# Shaping a minibinder for an actinomycete acetyltransferase

The target is an acetyltransferase from Actinomycetes, or possibly one domain of it. Its site combines an arginine-bearing helix, strand residues and several loops, with a mix of nonpolar and charged side chains.

Target sequence: MPTTERLTLRPWEPADRDRAFDLYSRWEVARWLGAEPRALAEPAEADDLIARFGSRCTPDGRYGVWAVEVRETGVIAGTLLLIPIPDGAGEIEIGWHFHPDSWGHGYATEAATAIRDRAFADGLTELYALVRPDNTRSAAVCHRLGMTPLGRTDRWYGTELEAFRLGR

Starting minibinder, 87 residues: MSALTAEEVKAKIAAVLAEGGDPLSYEKMQAVIDLLAEHASDLSPEKQKEVRKRAVRVLNAAAWGVEPLDSEFIDRLYRESVEAVRR

Structure prediction before any mutation:
């Protein structure tokens, strides 16, 4: 399990249902996710979402969708992901979704830095971040990671996104 | 091989989504996209690319939601991808 100064990244678990619902039922989070954003309506929907996150985690732990847990409090601050882009040609995406109660602590940058560094140490040569237009919070994280803006593109996910790239 | 009808391609999609494990794994999503693109292989290359793009959008939106993956979802996927492009 990757760890940082303050954070542990681990698979989402069924016991995390209420926190996952609290995170993904909020429009201020959900509005930035996917081409057709939708906030979760019922806690039971979080069970399905957690199962879907689990299916994206590879057995060797190289790729996944992980809960970002603050070690001191045990609170899940958000999600960090490293996944192949489904309609890509092998491109790997890094991404994050953080709970509003955890914003302003540098957690997204801290977690993403650790996963970036591990991915490059594992042999990956480039990463992409794909951000909805006007998501300035996520764009700021991309800049702090040293990513190069590529501008708007509709190459992936069937919609127009701001793309960022980092090569090693 | 003869072209699949809309009903036949929807049935094949339903079978893919009903296989065990996550109904929207990357392998299943790619299989569904390929079925729709093959069904649309009579269209221009530009329109085939648009069918794939629209299918990806619908499937990825479902992957982040918790929409039931039932016959109504499959009908919508077909309508918003293949039918929308054929017009």
């Amino acid at each position: 399990m990757p760890t940082t100064e303050r954070l542990t990244l681990r698979p989402w678990e069924p016991a995390d249902r209420d926190r996952a619902f609290d995170l993904y039922s909020r429009w201020e989070v959900a509005r930035w996710l996917g081409a057709e954003p939708r906030a979760l309506a019922e806690p039971a929907e979080a069970d399905d979402l957690i199962a879907r996150f689990g299916s994206r985690c590879t057995p060797d732990g190289r790729y996944g969708v992980w809960a970002v847990e603050v070690r001191e409090t045990g609170v899940i601050a958000g999600t960090l992901l490293l996944i192949p882009i489904p309609d890509g040609a092998g491109e790997i995406e890094i991404g994050w979704h953080f709970h509003p109660d955890s914003w302003g602590h540098g957690y997204a940058t801290e977690a993403a830095t650790a996963i970036r560094d591990r991915a490059f140490a594992d042999g990956l040569t480039e990463l992409y971040a794909l951000v909805r237009p006007d998501n300035t919070r996520s764009a700021a994280v991309c800049h702090r990671l040293g990513m190069t803006p590529l501008g708007r593109t509709d190459r992936w996910y069937g919609t127009e996104l701001e793309a960022f790239r980092l090569g090693r | 091989m003869s072209a699949l009808t809309a009903e036949e391609v929807k049935a094949k999609i339903a079978a893919v989504l009903a296989e065990g494990g996550d109904p929207l794994s990357y392998e299943k999503m790619q299989a569904v996209i390929d079925l729709l693109a093959e069904h649309a292989s009579d269209l221009s290359p530009e329109k085939q690319k648009e069918v794939r793009k629209r299918a990806v959008r619908v499937l990825n939106a479902a992957a982040w939601g918790v929409e039931p993956l039932d016959s109504e979802f499959i009908d919508r996927l077909y309508r918003e991808s293949v039918e929308a492009v054929r017009r």

All structures and effects on binding here are computed judgments about a predicted interface, not measurements. Each candidate is made from, and compared with, the working design, meaning the best so far.

## The binder's loops and third helix

What happens with aspartate in place of Glu67, a loop residue in a starting design that cannot be reliably placed on the target?

The candidate is predicted to bind more tightly and becomes the working design. It now has a defined position, but Asp67 makes no lasting contact with the target, so its contacts do not explain the gain.

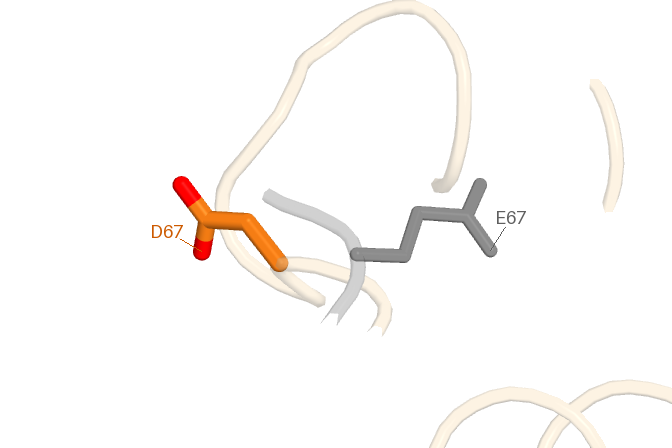
Aspartate (orange) in place of Glu67 (gray), with no target residue (blue in close-ups) near enough to draw. Each close-up shows one of several predicted models, with close polar atoms joined by dashes; the text follows the consensus of the predictions, so the two can differ.

In helix 3, binder Lys53 forms a salt bridge with target Asp154, and binder Arg57 with target Glu36. What follows from arginine in place of Lys53 and tyrosine in place of Arg57?

Predicted binding is far weaker, with no reliable placement. Tyrosine cannot keep a salt bridge and may fit poorly, though the mutations are not tested separately.

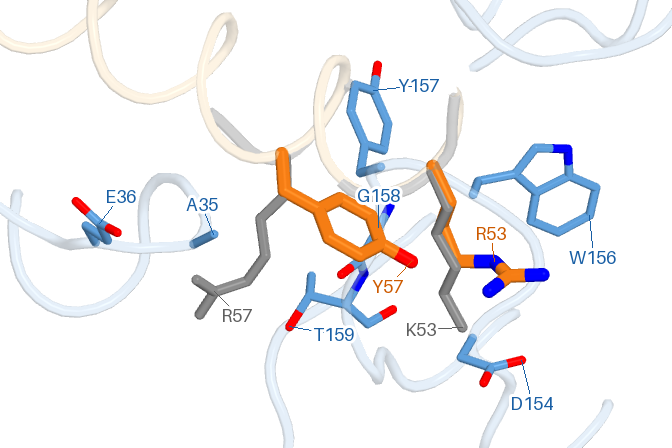
Arginine in place of Lys53 and tyrosine in place of Arg57, overlaid on the earlier pose near target Glu36, Asp154 and Gly158.

Binder Asp22 pairs with target Arg52 and Arg56 and hydrogen-bonds to target Ser55, while binder Ser25 grazes that same Arg56. How do tyrosine in place of Asp22 and aspartate in place of Ser25 fare?

This candidate is predicted to bind far more weakly, and its position becomes uncertain. Tyrosine may crowd the target helix, or the relocated charge may disturb the binder's loop.

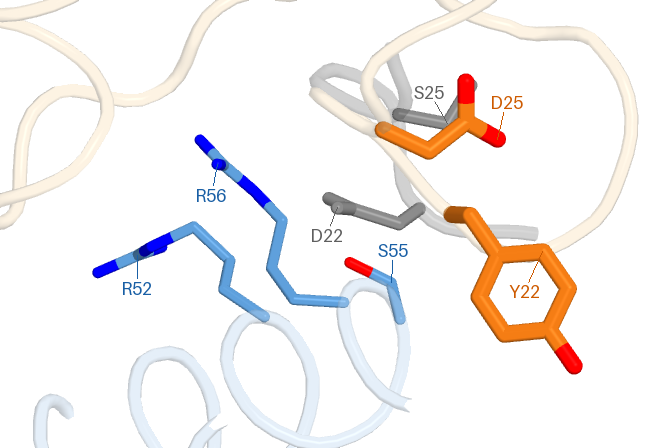
Tyrosine in place of Asp22 and aspartate in place of Ser25, beside target Arg52, Ser55 and Arg56.

What about glycine in place of the salt-bridging Asp22, with glutamate in place of Pro68, which only brushes target Arg52?

Predicted binding is about the same, and the working design stays. Neither new residue holds a contact, but the binder shifts. Its Leu24 leaves the target helix and its Tyr26 loses a hydrogen bond, while its Pro23 meets target Ala51 and Arg52 and its Met29 meets target Pro86. This packing may offset the lost salt bridges.

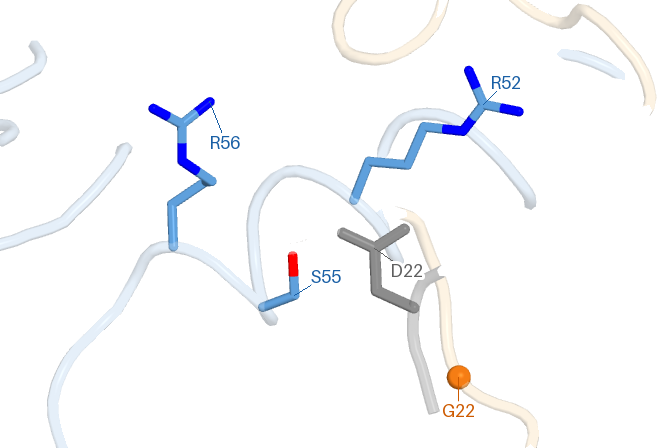
Glycine in place of Asp22, near target Arg52, Ser55 and Arg56.

## The target's nonpolar pocket and its surroundings

Binder Leu24 rests against target Arg52, and binder Trp64 nestles among target Tyr24, Leu33, Leu49, Phe53 and His97. What do aspartate in place of Leu24 and leucine in place of Trp64 do?

The candidate is expected to bind far more weakly, and no convincing complex forms. Leucine probably underfills the pocket, although the new loop charge could also contribute.

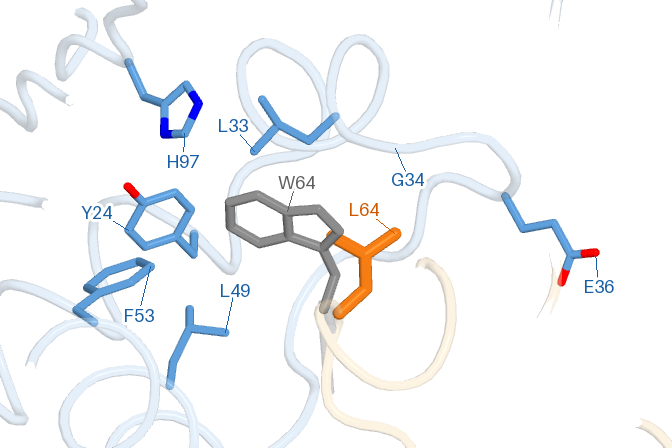
Leucine in place of Trp64, overlaid on the earlier pose among target Tyr24, Leu33, Leu49, Phe53 and His97.

Binder Asp22 still pairs with the target's arginines, and binder Ala61 lies against target Glu36. What comes of asparagine in place of both Asp22 and Ala61?

Far weaker binding is predicted, with no dependable placement. Since the charge at binder position 22 can be spared, suspicion leans toward Asn61, but this pair cannot settle the matter.

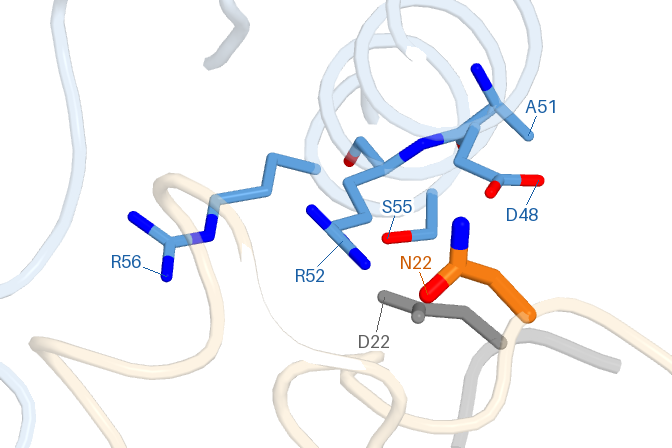
Asparagine in place of Asp22, near target Arg52, Ser55 and Arg56.

How does the binder respond to alanine in place of that same Asp22, plus leucine in place of Ala63, whose backbone hydrogen-bonds to target Arg52?

It is predicted to bind far more weakly and loses its defined position. Leucine's bulk may disturb the end of helix 3, compounding the removal of the salt bridges.

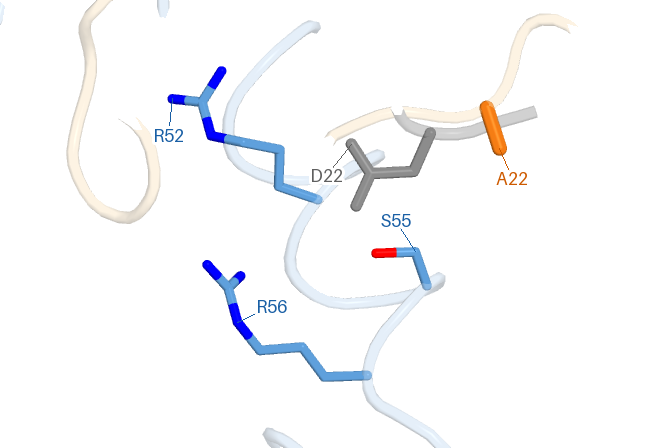
Alanine in place of Asp22, beside target Arg52, Ser55 and Arg56.

At the end of helix 3, binder Gly65 lightly touches target Arg38 and Leu49. What is the effect of asparagine in place of Gly65?

The candidate is predicted to bind more weakly and cannot be placed with confidence. In this working design, the helix end may lack room for a side chain.

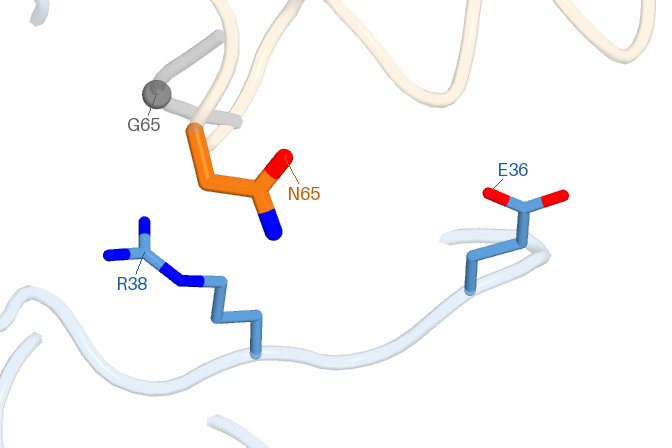
Asparagine in place of Gly65, near target Glu36 and Arg38.

## Along the target's loops

Binder Lys53 pairs with target Asp154, and binder Ala61 touches target Glu36. What results from histidine in place of Lys53 and arginine in place of Ala61?

Modelled binding is far weaker, leaving no trustworthy contacts to inspect. Histidine is shorter than lysine and mostly neutral, while arginine may be too large beside the target loop; either could be responsible.

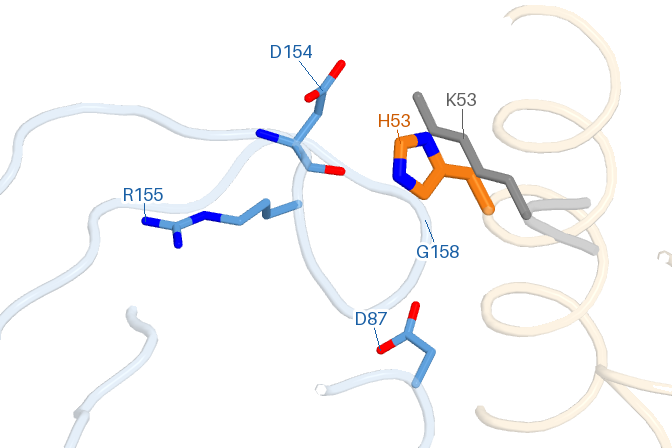
Histidine in place of Lys53, near target Asp87, Asp154 and Gly158.

Binder Tyr26, in helix 2, lies against target Arg56, Pro84 and Pro86 and hydrogen-bonds to the Pro84 backbone. How does methionine in place of Tyr26 compare?

This mutation alone makes predicted binding far weaker and the placement unreliable. A flexible chain probably cannot reproduce the flat ring's fit against the prolines, and it lacks the hydroxyl.

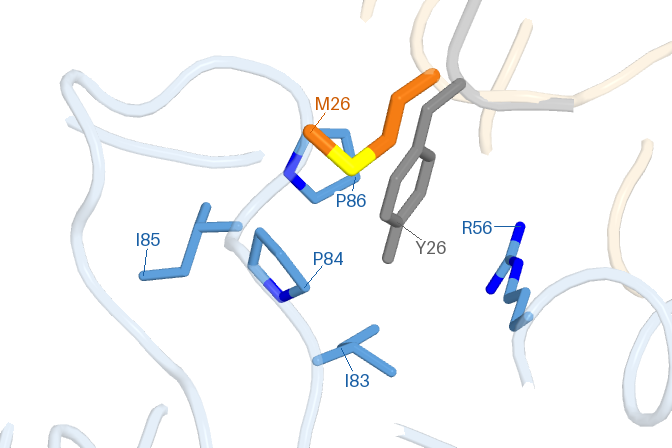
Methionine in place of Tyr26, beside target Arg56, Pro84 and Pro86.

What happens with arginine in place of Lys53, the partner of target Asp154, and aspartate in place of Ala61, the neighbor of target Glu36?

The candidate is predicted to bind more tightly, and both mutations carry forward. Binder Arg53 hydrogen-bonds to the backbone of target Gly158, and binder Asp61 to that of target Ala35 and Glu36. These bonds seem to outweigh the like charge of Glu36 and the lost salt bridges, from binder position 53 to target Asp154 and from binder Arg57 to target Glu36. Neither mutation can be credited alone.

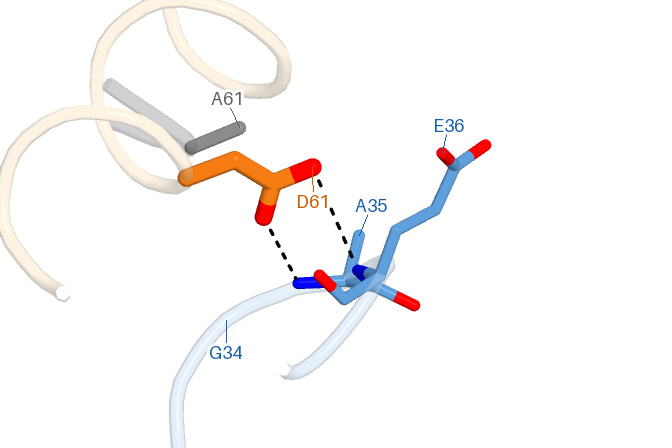
Aspartate in place of Ala61, against target Gly34, Ala35 and Glu36.

Binder Arg57 now rests on target Ala35 and Gly158. What does lysine in place of Arg57 change?

Weaker binding is predicted, so arginine stays. Lysine touches the same residues, leaving the loss unexplained by the contacts.

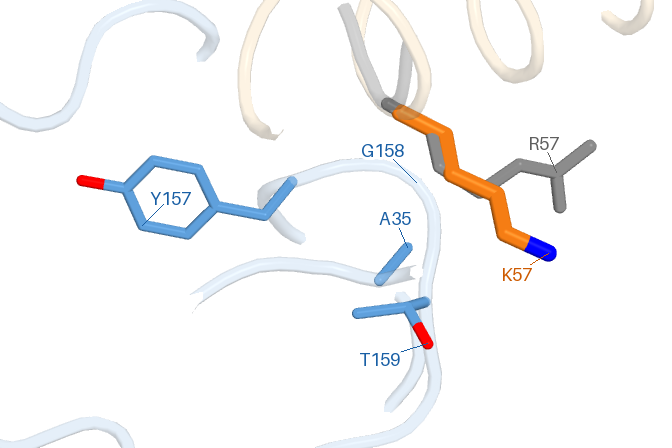
Lysine in place of Arg57, near target Ala35, Tyr157 and Gly158.

## Around the tip of helix 3

What is the effect of histidine in place of Trp64, which occupies the pocket lined by target Leu33, Phe53 and His97?

The binder is predicted to bind far more weakly, with no settled position. This time the mutation stands alone. Together with the leucine candidate, it suggests that the pocket needs tryptophan's large, mostly nonpolar surface.

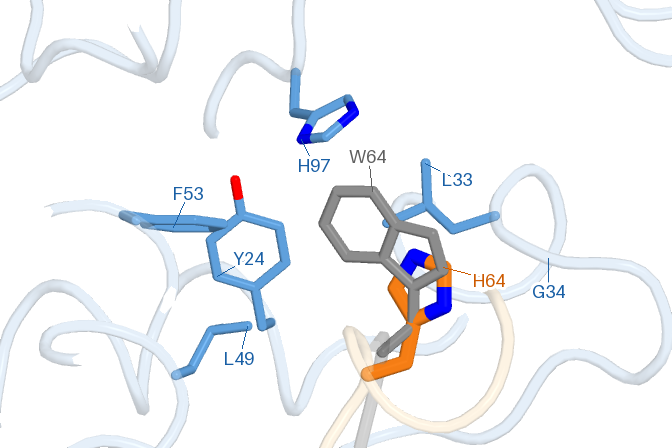
Histidine in place of Trp64, among target Tyr24, Leu33, Leu49, Phe53 and His97.

Binder Asp22 retains its salt bridges, and the backbone of binder Gly65 now hydrogen-bonds to target Arg38. What comes of asparagine in place of both Asp22 and Gly65?

This candidate is predicted to bind far more tightly and becomes the working design. Binder Asn65 adds hydrogen bonds to the backbone of target Glu36 and Arg38. The binder's Asn22 has no steady partner and its Leu24 and Tyr26 give up contacts with the target's arginines, while its Pro23 settles against target Ala51 and Arg52 and its Met29 against target Pro86.

Each mutation also appears in an earlier, losing candidate, so context evidently matters. Binder Arg53 and Asp61, or the rearrangement around Asn22, may position Asn65 to reach the target loop.

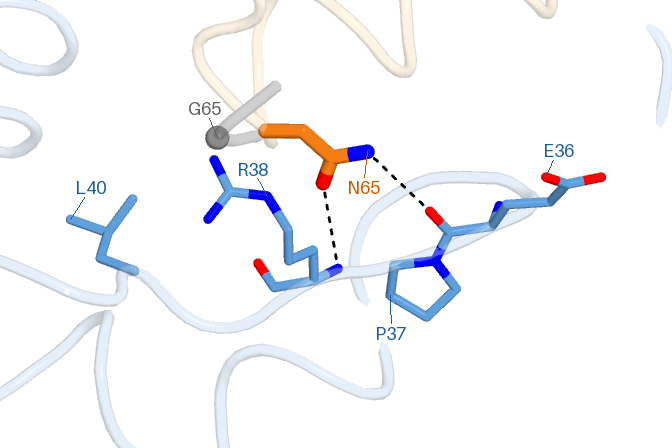
Asparagine in place of Gly65, beside target Glu36, Pro37, Arg38 and Leu40.

Binder Val66, in a loop, leans on target Glu45, Asp48, Leu49 and Arg52. How does proline in place of Val66 fare?

Predicted binding is essentially unchanged, and valine stays. Proline keeps those contacts and adds target Leu40, but binder Asn65 loses the bond from its own backbone to target Arg38, and binder Asp67 nears the like-charged target Glu45. These effects may cancel.

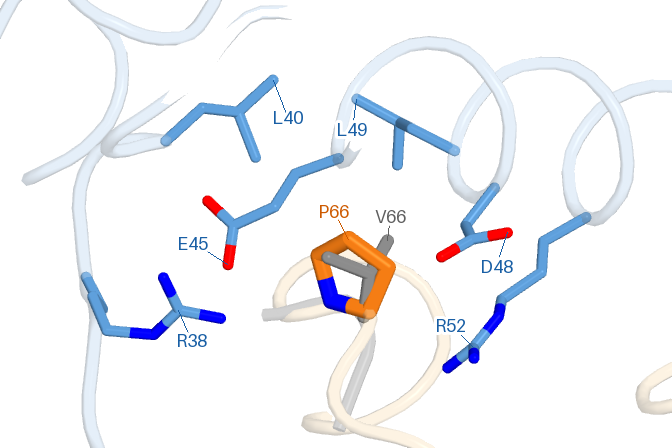
Proline in place of Val66, near target Leu40, Glu45, Asp48, Leu49 and Arg52.

## Beside target Asp87

The binder's own Arg52, in helix 3, forms a salt bridge with target Asp87. What follows from glutamate in place of Arg52?

The candidate is predicted to bind far more weakly and is set aside. Binder Glu52 makes no stable contact, and binder Gln30 also loses its hydrogen bonds and packing with target Asp87. Repulsion between the acids probably opens this part of the interface.

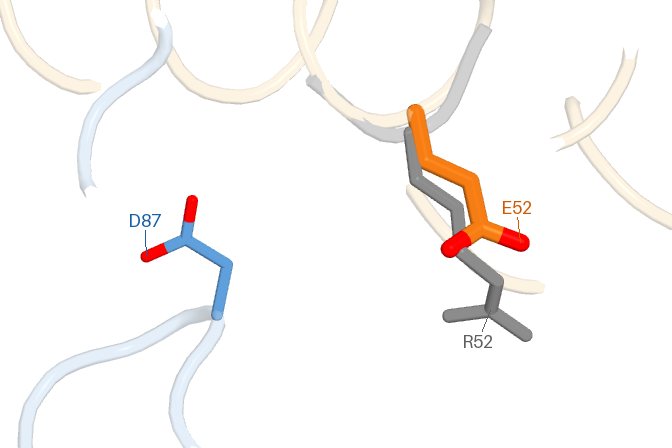
Glutamate in place of binder Arg52, near target Asp87.

## The whole interface

The best design has asparagine in place of Asp22 and Gly65, arginine in place of Lys53, and aspartate in place of Ala61 and Glu67. Its interface is modelled with confidence, and it is predicted to bind far more tightly than the start.

Final sequence: MSALTAEEVKAKIAAVLAEGGNPLSYEKMQAVIDLLAEHASDLSPEKQKEVRRRAVRVLNDAAWNVDPLDSEFIDRLYRESVEAVRR

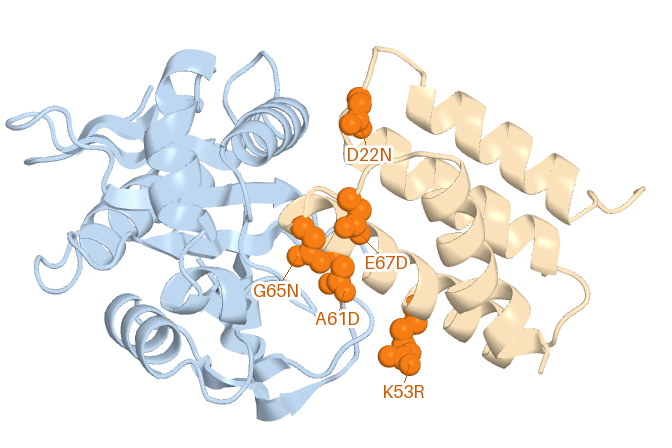
The final complex, with the target pale blue, the binder pale orange and side chains that differ from the start as orange spheres.

The predictions favor a binder with tryptophan at 64 for the nonpolar pocket, tyrosine at 26 against target Pro84 and Pro86, and a positive side chain at 52 facing target Asp87. They also favor hydrogen bonds to the target's loop backbones: binder arginines at 53 and 57 reach target Gly158, while the binder's short, polar Asp61 and Asn65 engage the stretch from target Ala35 to Arg38. Asn65 is favored only alongside the other retained mutations.

Compact nonpolar residues suit the target helix, such as binder Pro23 and either valine or proline at 66. Salt bridges from binder position 22 appear dispensable, and aspartate is preferred to glutamate at 67 for unclear reasons. The predictions argue against shrinking the binder's Trp64, removing the ring of its Tyr26, reversing the charge of its Arg52, or putting lysine in place of its Arg57.